# Changes to a minibinder against a Listeria grayi ABM domain protein

The target was an ABM domain-containing protein from Listeria grayi.

Target sequence: MDAVFGLLTNFHTKPEDQEKLAEILLRAAEALEDYQTCLQYQVILNANDREVVSVLEVWTDKGHHEASLENPATVEAINEARSLILSVERQKEFDFIGGKGI

Starting binder: QNRLVLPVAQMEEQREEYERMFSDEELERFREIMGDEDEENYLFYFMLRYMDRMMELMRRERRRQQQ

A model of the two together, with the target as the first chain:
């Protein structure tokens, strides 16, 4: 069982911007459909915190995550999301060793 | 635990300090990727790259201490 690269990022927003940011990030996830090295890109809301949108990412390796930041669709999502984000929190990076749904 | 929080305002205020983590060649490449994007878009992109770099350095330090 081979471990692959995972990361959890929290994007902090004003409460009124949470839904808009989530929509932008879901479009970014759709743009990754052709990236065979992206195994998961999940947009997550916390029912008890309207000031955060989280993204769980799983990549075949860290280099592919880093390379994705050069992708034009990713850059466009970054540019569209920027003004909604007050801070970026990398909560954790981890080894993803498998599970249901992958 | 490798948790890192970067407020956008702090990155704007302390940009030069954060840029020291990269060579001039790396910073030039970031500009090439962003093209003629405005400075705020560039700075946010830089912040994401800085986060990846810092997480990697903290990960390497943790592994060294565990071995």
């Amino acid at each position: 069982m081979d471990a692959v690269f995972g990361l959890l990022t929290n994007f902090h927003t004003k409460p009124e911007d949470q839904e808009k940011l989530a929509e932008i990030l879901l479009r970014a996830a759709e743009a990754l459909e052709d990236y065979q090295t992206c195994l998961q890109y999940q947009v997550i809301l916390n029912a008890n915190d309207r000031e955060v949108v989280s993204v769980l990412e799983v990549w075949t390796d860290k280099g592919h995550h880093e390379a994705s930041l050069e992708n034009p669709a990713t850059v466009e999502a970054i540019n569209e999301a920027r003004s909604l984000i007050l801070s970026v929190e990398r909560q954790k990076e981890f080894d993803f060793i498998g599970g249901k749904g992958i | 635990q490798n948790r890192l929080v970067l407020p956008v305002a702090q990155m704007e205020e302390q940009r030069e300090e954060y840029e020291r983590m990269f060579s001039d060649e790396e910073l030039e490449r970031f500009r090439e990727i962003m093209g003629d994007e405005d400075e705020e878009n560039y700075l946010f992109y830089f912040m994401l790259r800085y986060m990846d770099r810092m997480m990697e350095l903290m990960r390497r330090e943790r592994r060294r201490q565990q071995q």

All structures and effects described here were computed by a predictive model rather than measured.

## Design 1: M47R

M47R put arginine in place of a methionine in the binder's third helix that lay against target V88. The design was predicted to bind far worse than the starting sequence, and no reliable complex emerged. A charged group was probably a poor neighbor for the nonpolar valine.

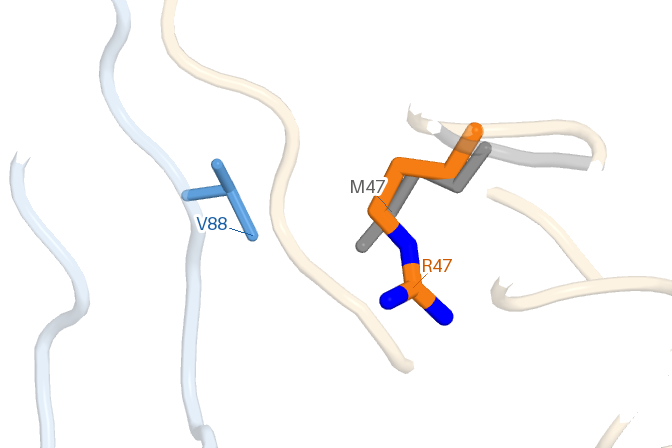
M47R beside target V88, with the old side chain gray, the new one orange and the target residue blue. These views use one predicted model apiece and draw its polar contacts as dashes; the text follows the consensus of the predictions, so the two can differ.

## Design 2: R29M, L48A, E56Q

Binder R29 and E56 had formed salt bridges with target E70 and K62, respectively, while binder L48 touched target I78 and V88. Together, R29M, L48A and E56Q were expected to hurt greatly. The binder's position became uncertain. Lost charge pairs or a hollow left by alanine could have been responsible.

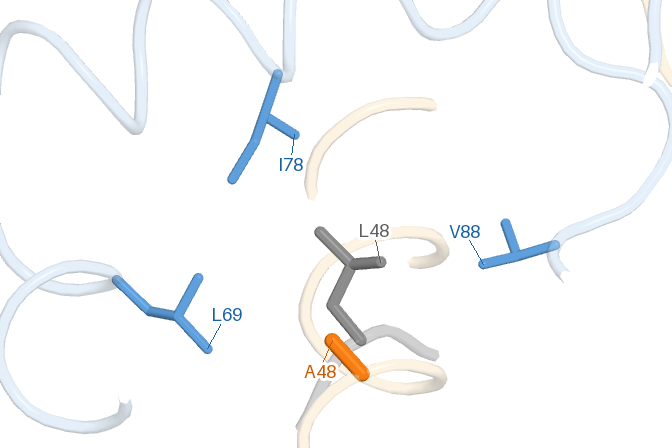
L48A overlaid on the earlier pose, with target L69, I78 and V88.

## Design 3: R3Q, L6F, E40K

R3Q and E40K replaced the salt-bridge partners of target E89 and R82, and L6F altered a strand residue whose backbone paired with target V88. The combination was predicted to destabilize the complex severely. The strand pairing survived, but binder Q3 hydrogen-bonded to target Q91 instead, and binder K40 lay against the positive target R82. Losing both salt bridges was a plausible cause.

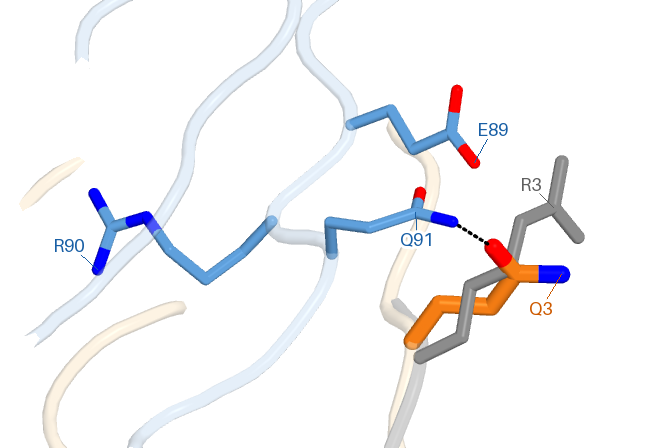
R3Q with target E89, R90 and Q91.

## Design 4: N41K

N41K replaced a third-helix asparagine that touched target N79 and hydrogen-bonded to target R82. By the model, this design was less likely to bind. Lysine kept the first contact but lost the hydrogen bond, presumably because its side chain cannot accept one from arginine. A new salt bridge from binder E12 to target R82 apparently did not compensate.

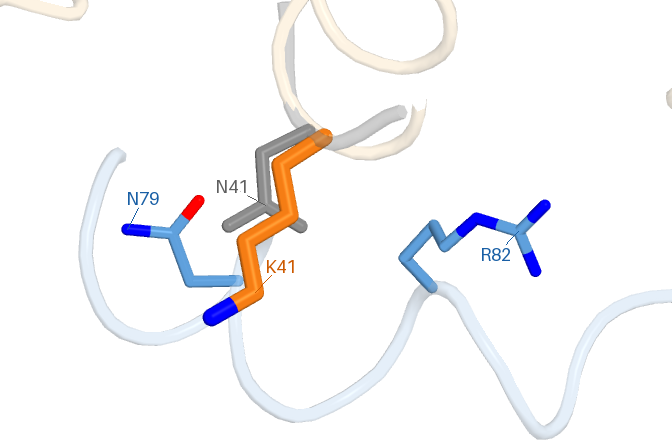
N41K with target N79 and R82.

## Design 5: M34P

M34P changed a methionine that rested on target V75 from the loop after the second helix. The design was predicted to bind better and replaced the starting sequence as the current lead. The backbone of binder P34 hydrogen-bonded to target N79, which lost its bond to binder E37. Binder I33 now reached target V75, and binder Y45 bonded to the backbone of target L69. Proline's restricted backbone may have favored a loop shape that seated these residues well.

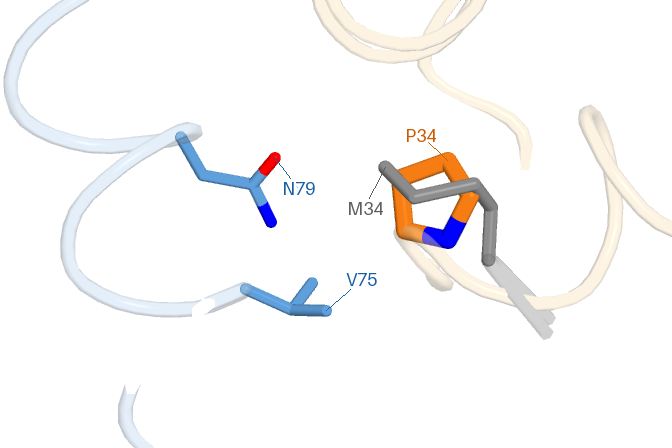
M34P with target V75 and N79.

## Design 6: N2Q, D52N, E56D

N2Q altered a residue that only grazed target R90 and Q91. D52N neutralized an aspartate bonded to target H65 and R90, and E56D shortened the partner of target K62. The design was predicted to bind much worse than the current lead, with no dependable placement. Disrupted charge pairing was a possible reason, though the changes could not be separated here.

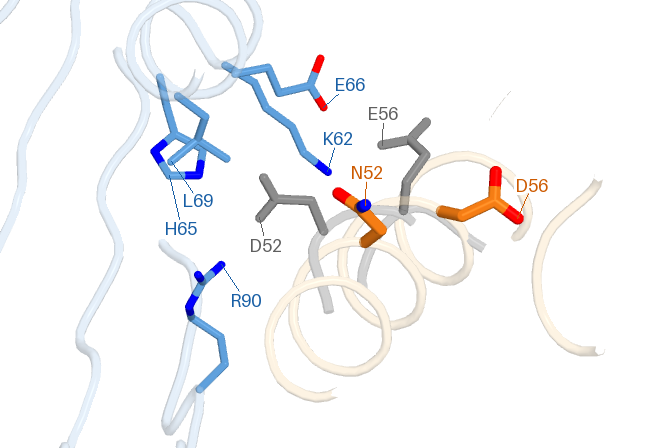
D52N and E56D overlaid on the earlier pose, with target K62, H65, E66, L69 and R90.

## Design 7: D52N

D52N was made alone in the current lead. The aspartate had a hydrogen bond to target H65 and a salt bridge to target R90, but also sat near the target's acidic E66 and E93. The change was expected to hurt badly, and the model could not place the binder confidently. Since asparagine is nearly the same size, the acid's attractions probably outweighed the nearby repulsion.

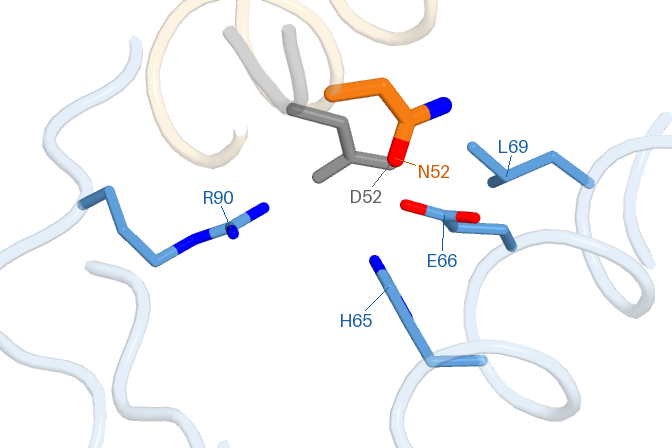
D52N overlaid on the earlier pose, with target H65, E66, L69 and R90.

## Design 8: P34A, Y42F, R49H

P34A replaced the proline bonded to target N79, Y42F a residue without lasting target contact, and R49H an arginine lying on target L69. The model rated this design far less likely to bind. Binder H49 kept its contact and binder L48 also reached target L69, but A34 and F42 held no steady partner. Binder I33 left target V75, and binder N41 lost its bond to target R82. A looser loop may have contributed.

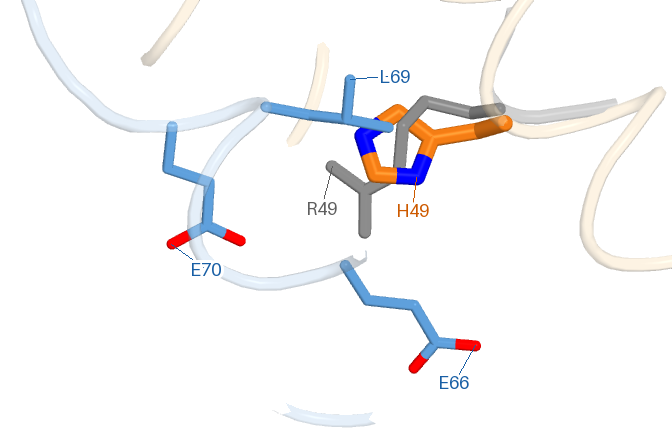
R49H with target E66, L69 and E70.

## Design 9: N2Q, I33H, Y45N

The peripheral N2Q accompanied I33H and Y45N. Binder I33 had covered target E70 and V75, while binder Y45 touched target L69 and bonded to its backbone. The set was predicted to destabilize the complex greatly and gave no trustworthy structure. The more polar replacements probably suited the target's exposed leucine and valine poorly.

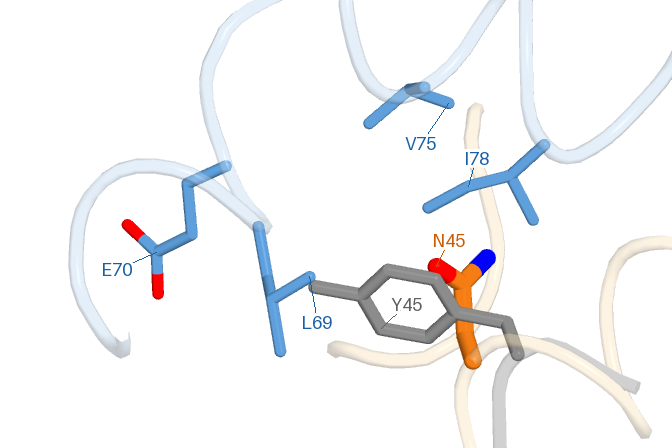
Y45N overlaid on the earlier pose, with target L69, E70, V75 and I78.

## Design 10: P7W

P7W placed tryptophan in the binder's strand, where proline had only brushed target L86 and S87. The design was predicted to bind far worse, and its docking was unresolved. The old contacts did not explain this. Proline may have shaped the junction with the first helix, or tryptophan may have been too bulky.

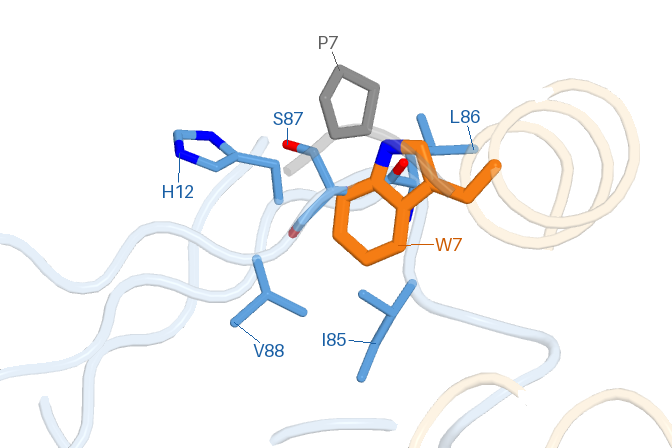
P7W overlaid on the earlier pose, with target H12, I85, L86, S87 and V88.

## Design 11: N2S, L6H, F44H

N2S changed the fringe of the interface, L6H the strand residue paired with target V88, and F44H a ring nestled among target I78, R82, I85 and V88. Together they were expected to hurt severely. No reliable arrangement was found. A polar histidine in that largely hydrophobic patch was one likely cause, although it was not tested alone.

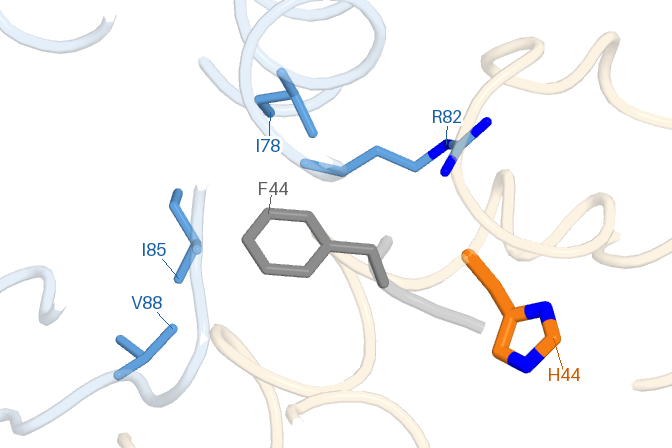
F44H overlaid on the earlier pose, with target I78, R82, I85 and V88.

## Design 12: N41R

N41R replaced the asparagine contacting target N79 and R82. By the model, the design was much less likely to bind than the current lead, and its contacts could not be established. Like lysine, arginine is long, positive and a hydrogen-bond donor, which probably made it a poor partner for target R82.

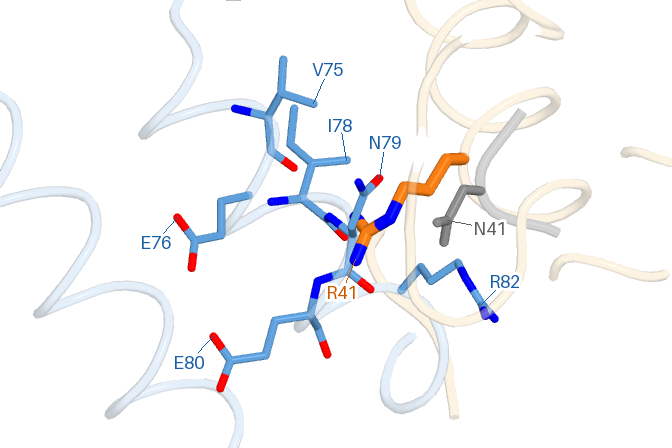
N41R overlaid on the earlier pose, with target residues including I78, N79 and R82.

## Design 13: D38W, N41D, R59E

D38W enlarged a loop residue that skimmed target R82, and N41D made that arginine's hydrogen-bond partner acidic. R59E reversed a positive charge near target K62. The design was predicted to bind much worse, with no convincing pose. Both new acids looked complementary in charge, so tryptophan may have disturbed the loop, but the cause remained open.

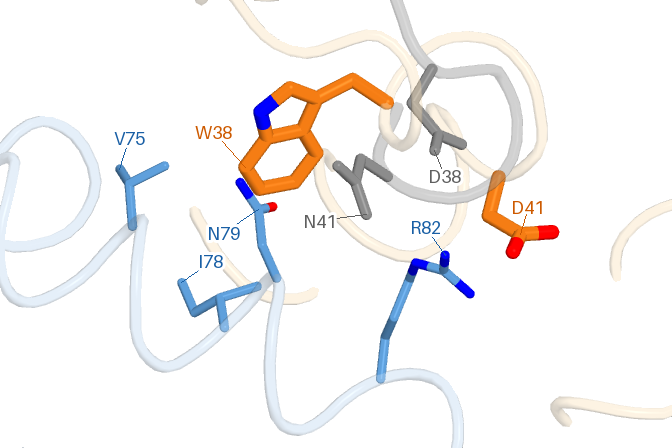
N41D and D38W overlaid on the earlier pose, with target V75, I78, N79 and R82.

## Design 14: E40T, L48F, E56Q

E40T and E56Q removed the acids paired with target R82 and K62, while L48F enlarged the leucine against target I78 and V88. These changes were predicted to destabilize the complex substantially. Both salt bridges vanished, and binder F48 met target F11, L69 and I78. The binder shifted, losing its I33, P34 and N41 links to target V75, N79 and R82, respectively. The larger ring may have pushed the helix out of place.

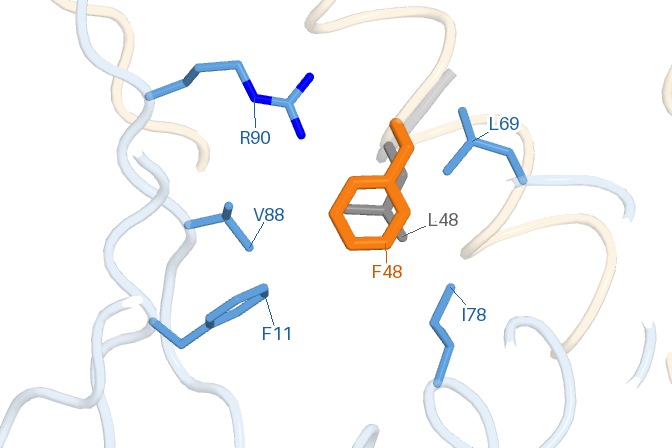
L48F with target F11, L69, I78, V88 and R90.

## Design 15: N2Q, Q10E, F46L

N2Q lengthened the residue grazing target R90 and Q91, while Q10E and F46L changed positions with no persistent target contact. The combination was expected to help, and it became the current lead. Binder Q2 only brushed target R90, and the other two stayed off the interface. Elsewhere, binder V8 reached target I85, binder Y45 reached target I78, and binder D52 gained a backbone hydrogen bond with target K62. The benefit was probably indirect, perhaps through the binder's own packing, and no single change could be credited.

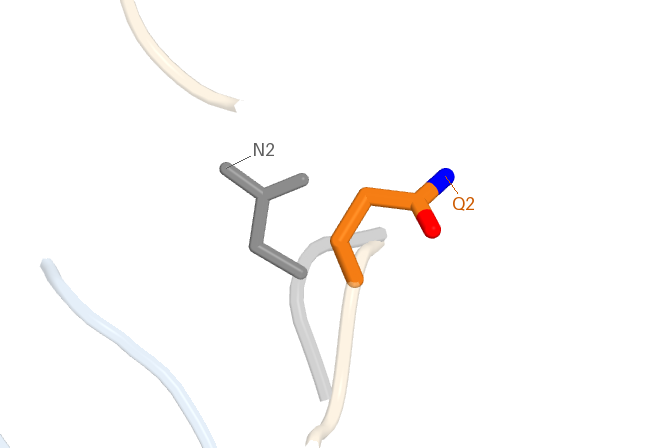
N2Q, with no target residue near enough to be drawn.

## Design 16: L6F, A9S, E56N

L6F altered the strand partner of target V88, A9S a residue in faint contact with target L86, and E56N the acid paired with target K62. The design was predicted to bind worse than the current lead. The first two positions kept their contacts, while binder N56 hydrogen-bonded to target K62 and E66. The recently gained contacts of binder Y45 and D52 disappeared, as did that between binder M51 and target E89. Neutral hydrogen bonds may have been an incomplete substitute for the salt bridge.

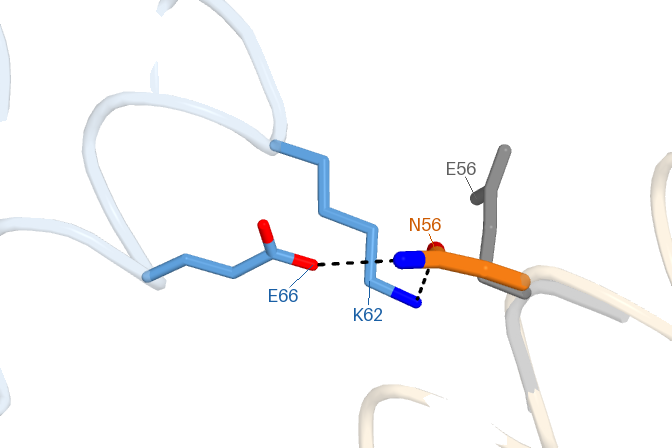
E56N with target K62 and E66.

## The final design: N2Q, Q10E, M34P, F46L

Design 15, which retained M34P, was the best overall and was predicted to bind far better than the starting binder.

Final sequence: QQRLVLPVAEMEEQREEYERMFSDEELERFREIPGDEDEENYLFYLMLRYMDRMMELMRRERRRQQQ

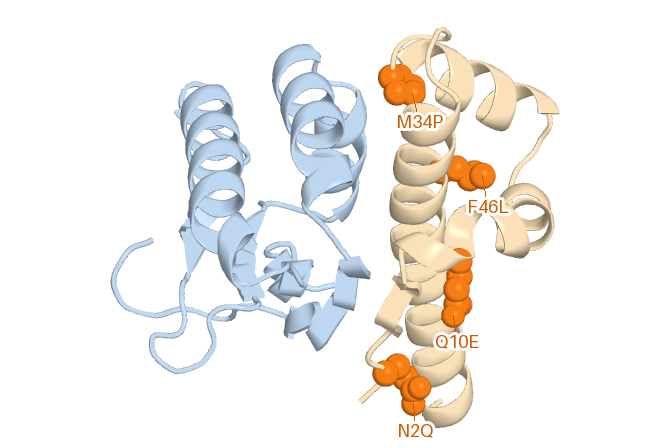
The final complex, with the target pale blue, the binder pale orange and the changed side chains as orange spheres.

## What the target asked of a binder

The predictions favored a binder whose L4, L6 and V8 paired through their backbones with target R90, V88 and L86. Alongside, the binder's aromatic and nonpolar F44, Y45, M47, L48 and M51 covered target L69, I78, I85 and V88. Binder I33 extended this cover to target V75, with proline preferred at position 34.

Around that core, the model favored aspartate at binder position 52, facing target H65 and R90, and asparagine at 41, facing target R82. Binder R3, R29, E40 and E56 complemented target E89, E70, R82 and K62, though their importance was tested only in combinations.

Single changes argued against a positive residue at binder position 41 or 47, a neutral amide at 52, and tryptophan in place of P7. Combined changes suggested, less firmly, avoiding more polar residues at 33, 44 and 45, and anything much smaller or larger than leucine at 48.